# Mutations in a minibinder designed against a bacterial nucleic acid-binding protein

The target is a bacterial nucleic acid-binding protein, possibly a single domain of it.

Target sequence: MNRLFLDTSYVIALETDDDQSHNLATTHWQKLIESPFQLITTSYVFTEIVNFFNSRYRHAKAVEVGQRLLTSQKVELIQVDIILFEQAWQLFQKYNDKSYSMTDCVSFVVMQQTSLNYALTFDKHFSQAGFTQLPKTIR

Starting binder sequence: DREVRELRREFERARDFFREQVRRARGGARRARAAWLLSIMDALLLLAPPSQLRRQRARRRRRVADFRRRGR

Co-folded model of the target and the binder:
Amino acid sequence: MNRLFLDTSYVIALETDDDQSHNLATTHWQKLIESPFQLITTSYVFTEIVNFFNSRYRHAKAVEVGQRLLTSQKVELIQVDIILFEQAWQLFQKYNDKSYSMTDCVSFVVMQQTSLNYALTFDKHFSQAGFTQLPKTIR
Amino acid sequence: DREVRELRREFERARDFFREQVRRARGGARRARAAWLLSIMDALLLLAPPSQLRRQRARRRRRVADFRRRGR
Repeated sequence: MNRLFLDTSYVIALETDDDQSHNLATTHWQKLIESPFQLITTSYVFTEIVNFFNSRYRHAKAVEVGQRLLTSQKVELIQVDIILFEQAWQLFQKYNDKSYSMTDCVSFVVMQQTSLNYALTFDKHFSQAGFTQLPKTIR
Repeated sequence: DREVRELRREFERARDFFREQVRRARGGARRARAAWLLSIMDALLLLAPPSQLRRQRARRRRRVADFRRRGR
């Protein structure tokens, strides 16, 4: 079973036809679904996704995307509890020369603690933190 | 909208079909093929915009038909 971290930017790219990464995300997703996989994400990523669609699109779209993420057997949504929050807060303080968000820091702690090496994301912060971004960007 | 809901119902019916085949299957190979196809339907229903579902309609129909043909 291929276990992958699901980041905000990948979902937005897939669900937004005019996103600059839409075609790349769609092509990658079509290939990914041909093999078994499990997605891991967090309640902070969930919040960013739902808030994005609620603010930029219709409330109904935000509800639809949110419900799919909450109910799919392919998604494990990790609730950010006090222990995870404190670990992410310590990491956030440590990276005083980075522009990582608290959401990024929660994601990085989760990936490390669950031994996830790959993230579905277009956010460079993941590769800067030592993880592998998918789809891979060619420079 | 009504077209999008109908489109999603088509994929839900395919998902339900393959879920039942996983439950019924006696052999490992047939069960594994049904589980693989179920996984694809679940993923499309999770994260596919209507345009992607439209492009996948013919493939979904072929996958259901091919599975039924091999099982008969």

All structures and outcomes below are predictions from a structural model and have not been verified by experiment.

Candidate 1. In the variant with S to E at position 39, predicted recognition of the target is far poorer than in the starting design, which remains the running best. S39, on the binder's second helix, hydrogen-bonds to target K74. Glutamate could in principle pair with that lysine, but the variant cannot be placed reliably, suggesting that the site suits a shorter side chain.

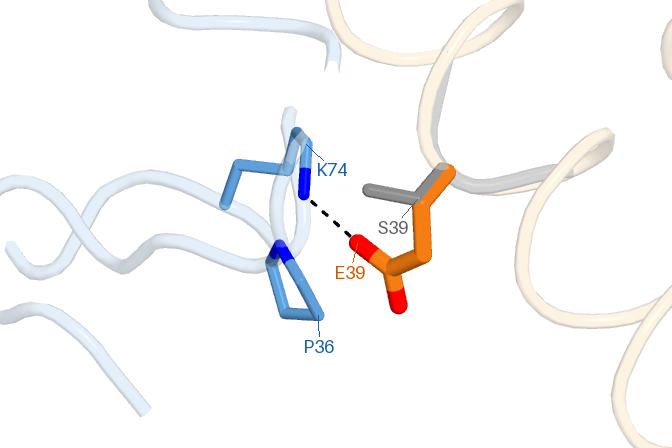
S to E at position 39 with target P36 and K74; in close-ups, old side chains are gray, new ones orange and target residues blue. In every panel, a dashed line is a polar contact in that particular model; a bond that most other predictions lack is treated as absent in the text.

Candidate 2. When L to V at position 46 and L to N at position 47 are applied, contact with the target should weaken sharply. Binder L46 ends the second helix against target R68, L69, S72 and V75, while L47, in the following loop, rests on target L14, E15 and W29. No dependable binding mode emerges. Shortening one leucine and making the other polar probably removes hydrophobic packing, though their effects cannot be separated.

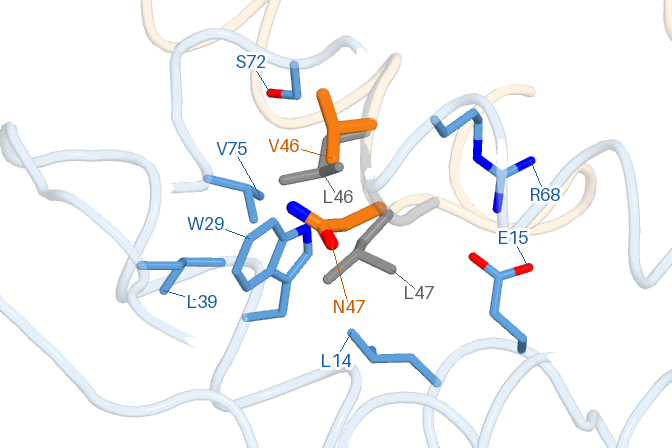
L to V at position 46 and L to N at position 47, overlaid on the earlier pose near target L14, W29, R68 and V75.

Candidate 3. If L to G at position 47 is made, the binder is predicted to bind much worse. Its position on the target becomes uncertain. Glycine keeps the backbone that hydrogen-bonds to target W29, so the likely cost is the lost leucine packing, perhaps compounded by a looser loop.

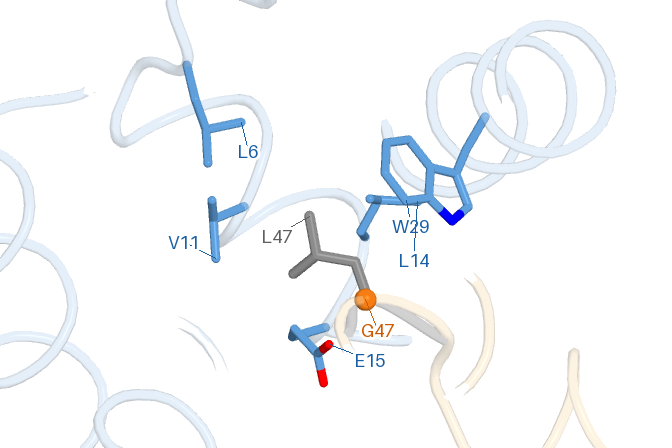
L to G at position 47, overlaid on the earlier pose near target L14, E15 and W29.

Candidate 4. The computed affinity of the variant with L to I at position 44 comes out about even with the running best. Either residue packs from the second helix against target I33, and binder Q52 gains a hydrogen bond to target Q30. This contact appears to tolerate a change in branching. The mutation is not kept.

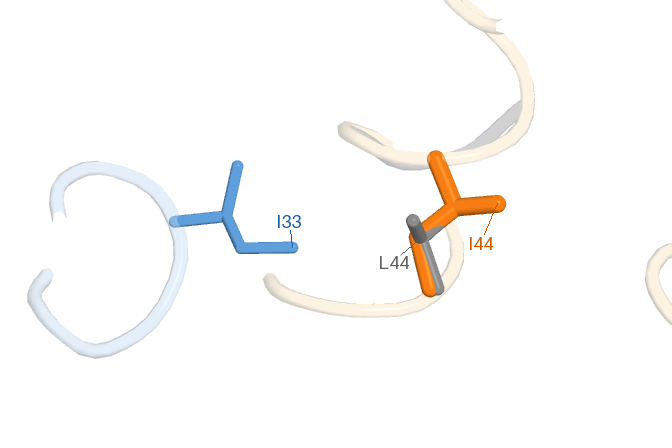
L to I at position 44 with target I33.

Candidate 5. With D to Y at position 42 and L to F at position 47, predicted recognition is far poorer than in the running best. Y42 retains the aspartate's contact with target K74 and adds Q73, while F47 extends the leucine's contacts to target L6, V11 and L69. Binder L46 gains target W29 but loses L69, and binder A43 loses K74. The larger rings may displace their neighbors, but the contacts do not clearly explain so large a drop or single out either mutation.

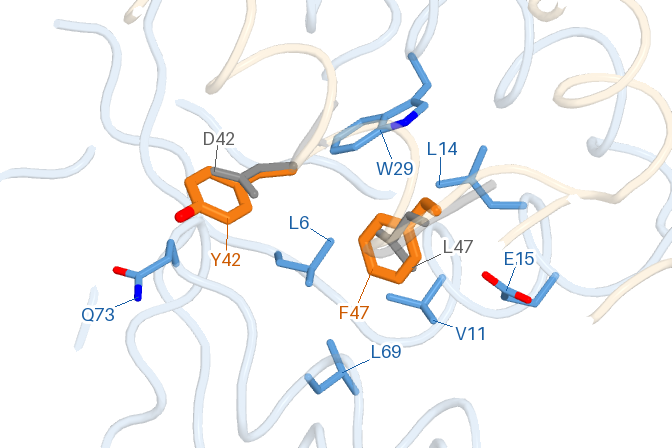
D to Y at position 42 and L to F at position 47 with target V11, L14, W29, L69 and Q73.

Candidate 6. When D to E at position 42 and L to K at position 46 are applied, contact should weaken greatly. The model finds no convincing placement. Lysine puts a positive charge where leucine packed against target L69 and V75, close to R68, which is plausibly unfavorable. The longer acid beside target K74 may also contribute.

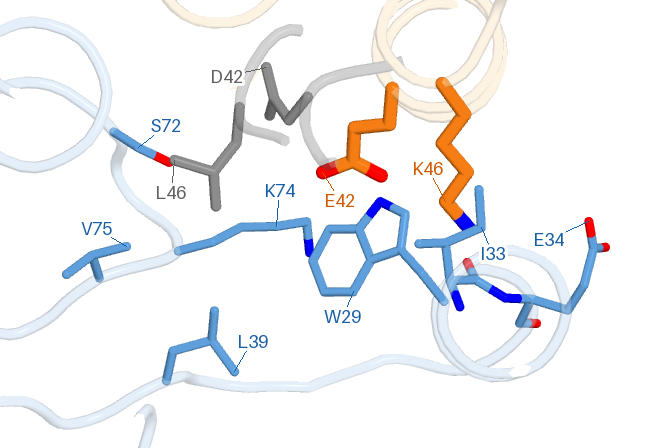
D to E at position 42 and L to K at position 46, overlaid on the earlier pose near target S72, K74 and V75.

Candidate 7. If D to E at position 42 and P to Y at position 49 are made, the binder is expected to bind much worse. Binder P49 lies in the loop and only grazes target L14, D17 and H22. The variant has no well-defined position on the target. Losing proline's rigidity could be responsible, but so could E42, which candidate 6 shares.

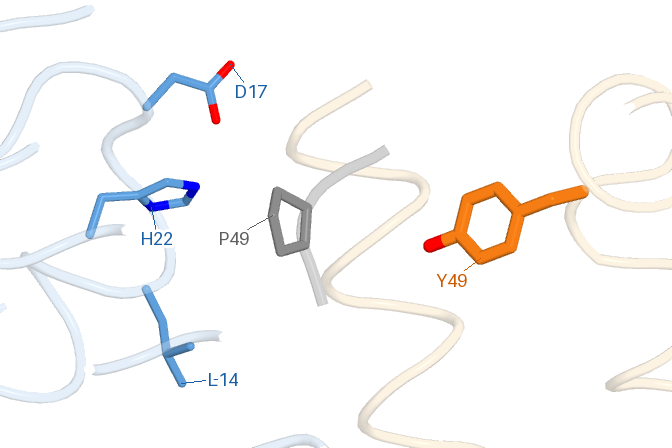
P to Y at position 49, overlaid on the earlier pose near target L14, D17 and H22.

Candidate 8. The modelled affinity of the variant with A to E at position 43 falls far behind the running best. A43, on the binder's second helix, nestles among target W29, I33, F37 and K74. With glutamate, no reliable complex is obtained, probably because this tight, largely nonpolar site cannot house a larger, charged group.

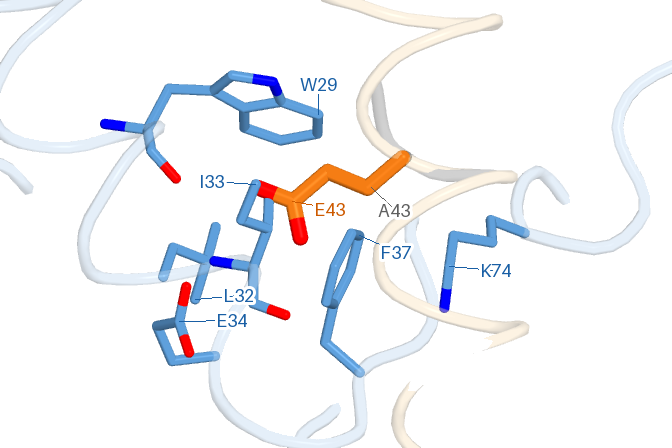
A to E at position 43, overlaid on the earlier pose near target W29, I33, F37 and K74.

Candidate 9. With L to E at position 46 and Q to T at position 52, predicted recognition is much poorer than in the running best. Binder Q52, on the third helix, packs against target T26. The variant's placement is uncertain. Neither charge has been tolerated at position 46, consistent with a need for hydrophobic contact, but each came with a second mutation.

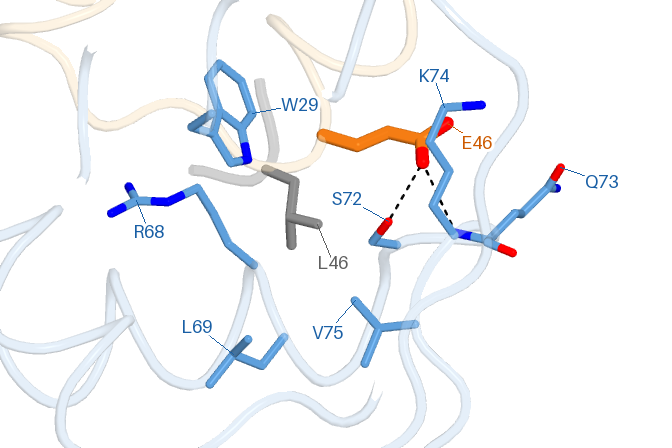
L to E at position 46 with target R68, L69, S72 and V75.

Candidate 10. When A to G at position 48 and R to A at position 70 are applied, contact should strengthen, and this variant becomes the running best. Binder A48 only brushes target E15, whereas G48 forms a backbone hydrogen bond to it; the bond from binder L47 to target W29 is lost. Glycine may let the loop turn toward E15. Position 70, on the third helix, makes no lasting target contact either way, but neither mutation is tested alone.

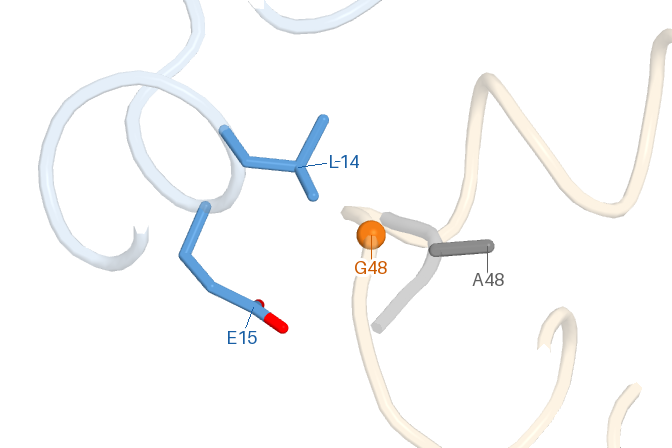
A to G at position 48 with target L14 and E15.

Candidate 11. If A to G at position 43 is made, the binder is predicted to bind far worse than the new running best. Alanine's contacts with target I33, F37 and K74 disappear, and the binder shifts. Binder D42 loses target K74, L47 loses V11, and G48 loses its bond to E15. In this background, the methyl group seems to help seat the helix.

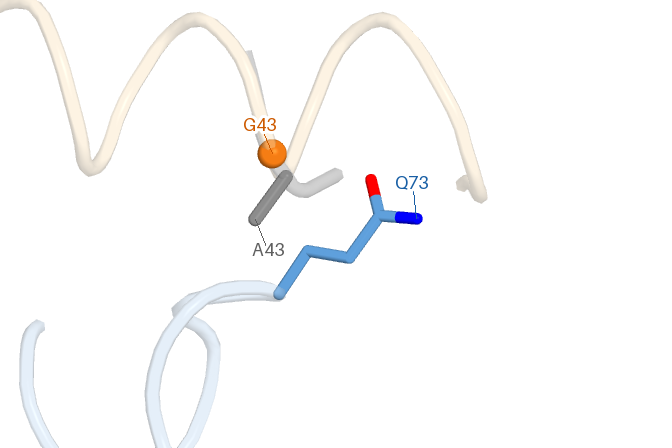
A to G at position 43 near target Q73, with the earlier binder overlaid on the new pose.

Candidate 12. The computed affinity of the variant with A to V at position 43 comes out far behind the running best. Valine still touches target I33, F37 and K74, and binder R8 now packs against target R68, a like charge. However, binder W36, I40 and D42 lose their contacts with target E34, I33 and K74, respectively. The branched side chain may prop the helix away from the surface.

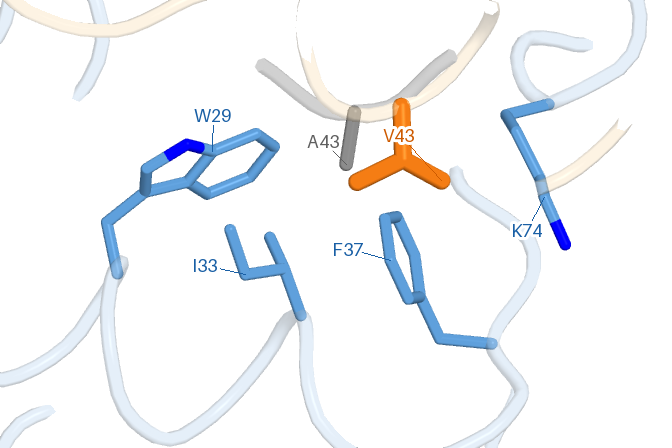
A to V at position 43 with target W29, I33, F37 and K74.

Candidate 13. With Q to Y at position 56, predicted recognition is about equal to that of the running best. The third-helix glutamine makes only slight contact with target Q30, while tyrosine hydrogen-bonds to target E34. That bond may add little because binder arginines already engage E34. The mutation is not kept.

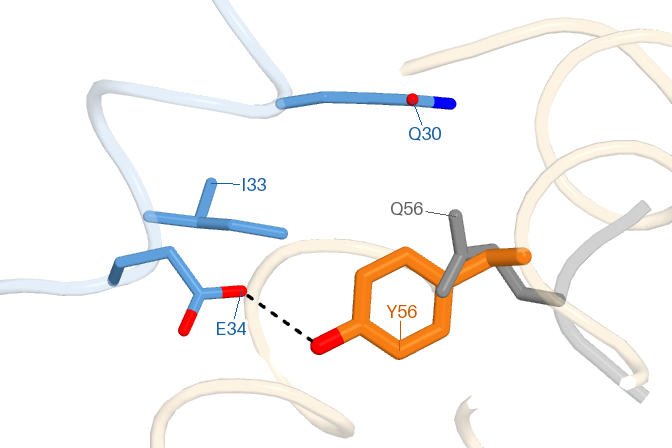
Q to Y at position 56 with target Q30, I33 and E34.

Candidate 14. When W to F at position 36 is applied, contact should weaken markedly. W36, on the binder's second helix, hydrogen-bonds to the backbone of target E34. Phenylalanine offers a smaller ring with no polar group, and the model cannot settle on a complex. A wholly nonpolar ring may suit this site poorly, though the contacts do not establish the cause.

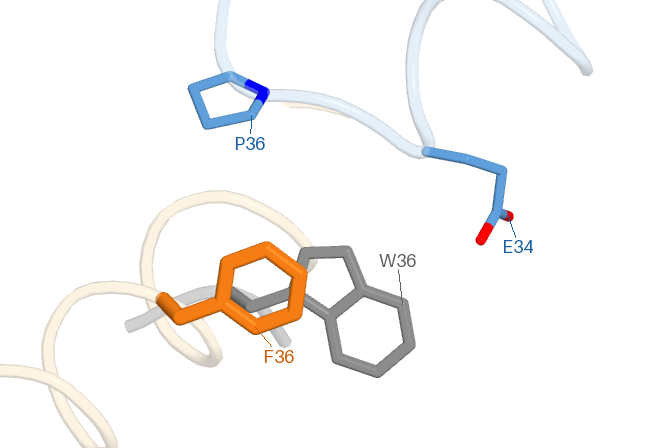
W to F at position 36, overlaid on the earlier pose near target E34 and P36.

Candidate 15. If R to H at position 63 is made, the binder is expected to bind about equally well. This third-helix position loses its salt bridge to target E34. Meanwhile, binder L47 regains contact with target E15, and both L47 and Q52 hydrogen-bond to target W29. These gains may compensate, or the bridge from binder R59 may suffice. The mutation is not kept.

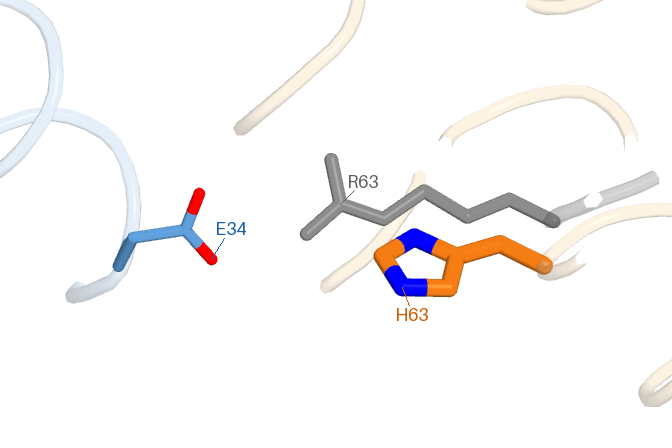
R to H at position 63 with target E34.

Candidate 16. The predicted affinity of the variant with Q to M at position 52 comes out ahead, making it the running best. Glutamine only skims target W29 and Q30 in the preceding design, whereas methionine packs against T26, W29 and Q30. Binder L47 recovers its backbone bond to W29, although P49 loses target H22. A flexible, nonpolar side chain probably covers this face of the target helix better than an amide.

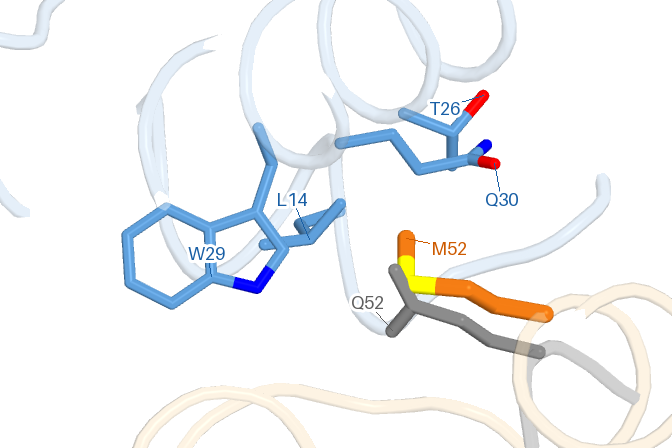
Q to M at position 52 with target L14, T26, W29 and Q30.

Candidate 17. With S to W at position 39, predicted recognition is poorer than in the running best. Tryptophan trades the hydrogen bond to target K74 for bonds to the backbone of target I33 and S35, and packs on S35, P36, F37 and K74. Binder L46 gains K74, but D42 loses it, and A43 loses W29 and F37. The bulky ring seems to make its contacts at the expense of the helix's close fit.

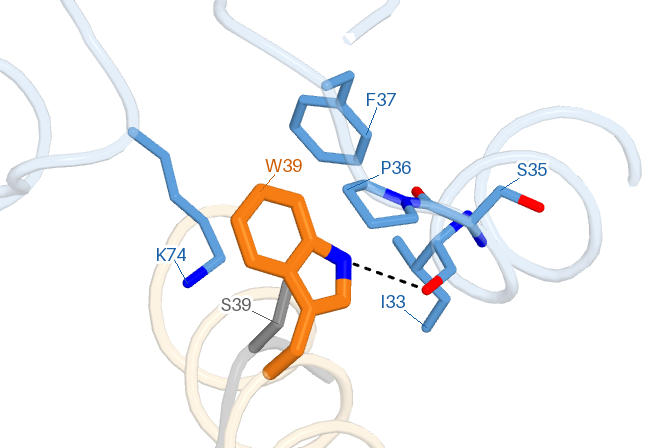
S to W at position 39 with target I33, S35, P36, F37 and K74.

Candidate 18. When Q to E at position 21 and W to H at position 36 are applied, contact should remain about unchanged. Position 21, on the binder's first helix, stays clear of the target. H36 packs against target E34 without tryptophan's hydrogen bond, so that bond appears dispensable here. Histidine's polarity may distinguish it from phenylalanine, although the backgrounds also differ. Neither mutation is kept.

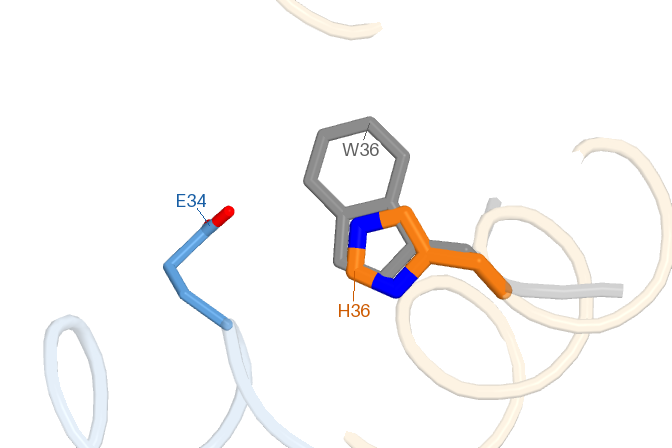
W to H at position 36 with target E34.

Candidate 19. If A to G at position 43 is made in the present running best, the binder is predicted to bind about equally well. Glycine replaces alanine's packing with a backbone hydrogen bond to target W29. Binder I40, L46 and P49 gain contacts with target E34, W29 and H22, respectively. Only M52 distinguishes this variant from candidate 11, so methionine may steady the complex enough to tolerate the missing methyl group. The mutation is not kept.

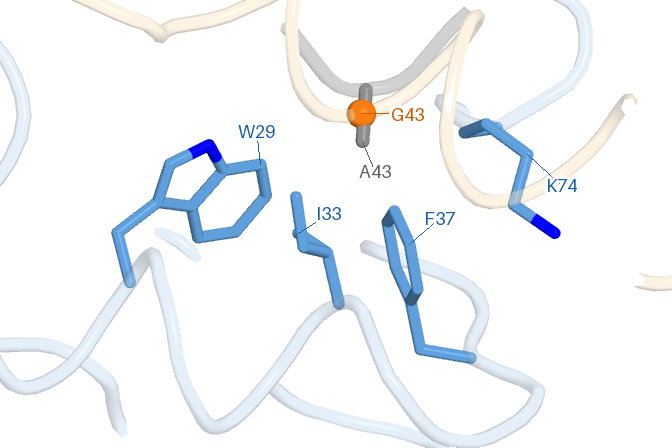
A to G at position 43 with target W29, I33, F37 and K74.

The best design overall is candidate 16, which carries A to G at position 48, Q to M at position 52 and R to A at position 70. Its interface is modelled with confidence, and it is predicted to bind far better than the starting design.

Final binder sequence: DREVRELRREFERARDFFREQVRRARGGARRARAAWLLSIMDALLLLGPPSMLRRQRARRRRRVADFRRAGR

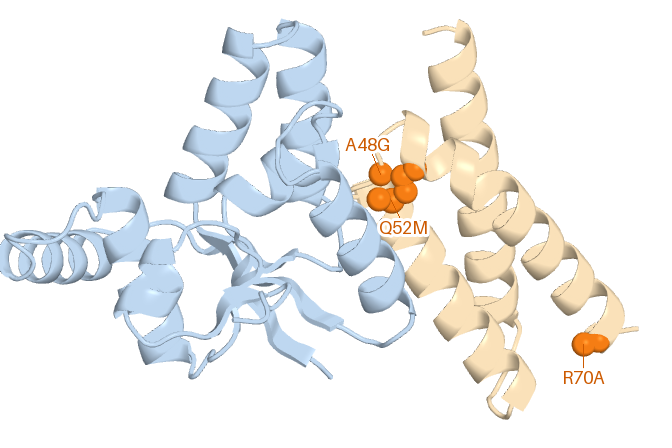
The final complex, with the target pale blue, the binder pale orange and side chains that differ from the start as orange spheres.

The predictions favor a binder whose second helix and following loop lie close against a largely hydrophobic target surface. Binder position 43 needs a very small side chain facing target W29, I33, F37 and K74: alanine is the safest choice, and glycine is tolerated only alongside M52. Leucine is favored at position 47, against target V11, L14 and W29, and at position 46, against target L69 and V75, although the evidence for 46 comes from paired mutations. Either leucine or isoleucine at position 44 covers target I33. Methionine at 52 adds packing around target W29, and glycine at 48, introduced together with A70, allows a backbone bond to target E15.

Among the polar contacts, the predictions favor serine at binder position 39, beside target K74, and tryptophan or possibly histidine at 36, beside target E34. Binder positions 56 and 63 appear more permissive. Changes to avoid are glutamate or valine at 43, glutamate or tryptophan at 39, phenylalanine at 36, glycine at 47 and, less certainly, charge at 46 or replacement of D42 or P49. Bulkier side chains that reach more of the target are disfavored where they disturb their neighbors' fit.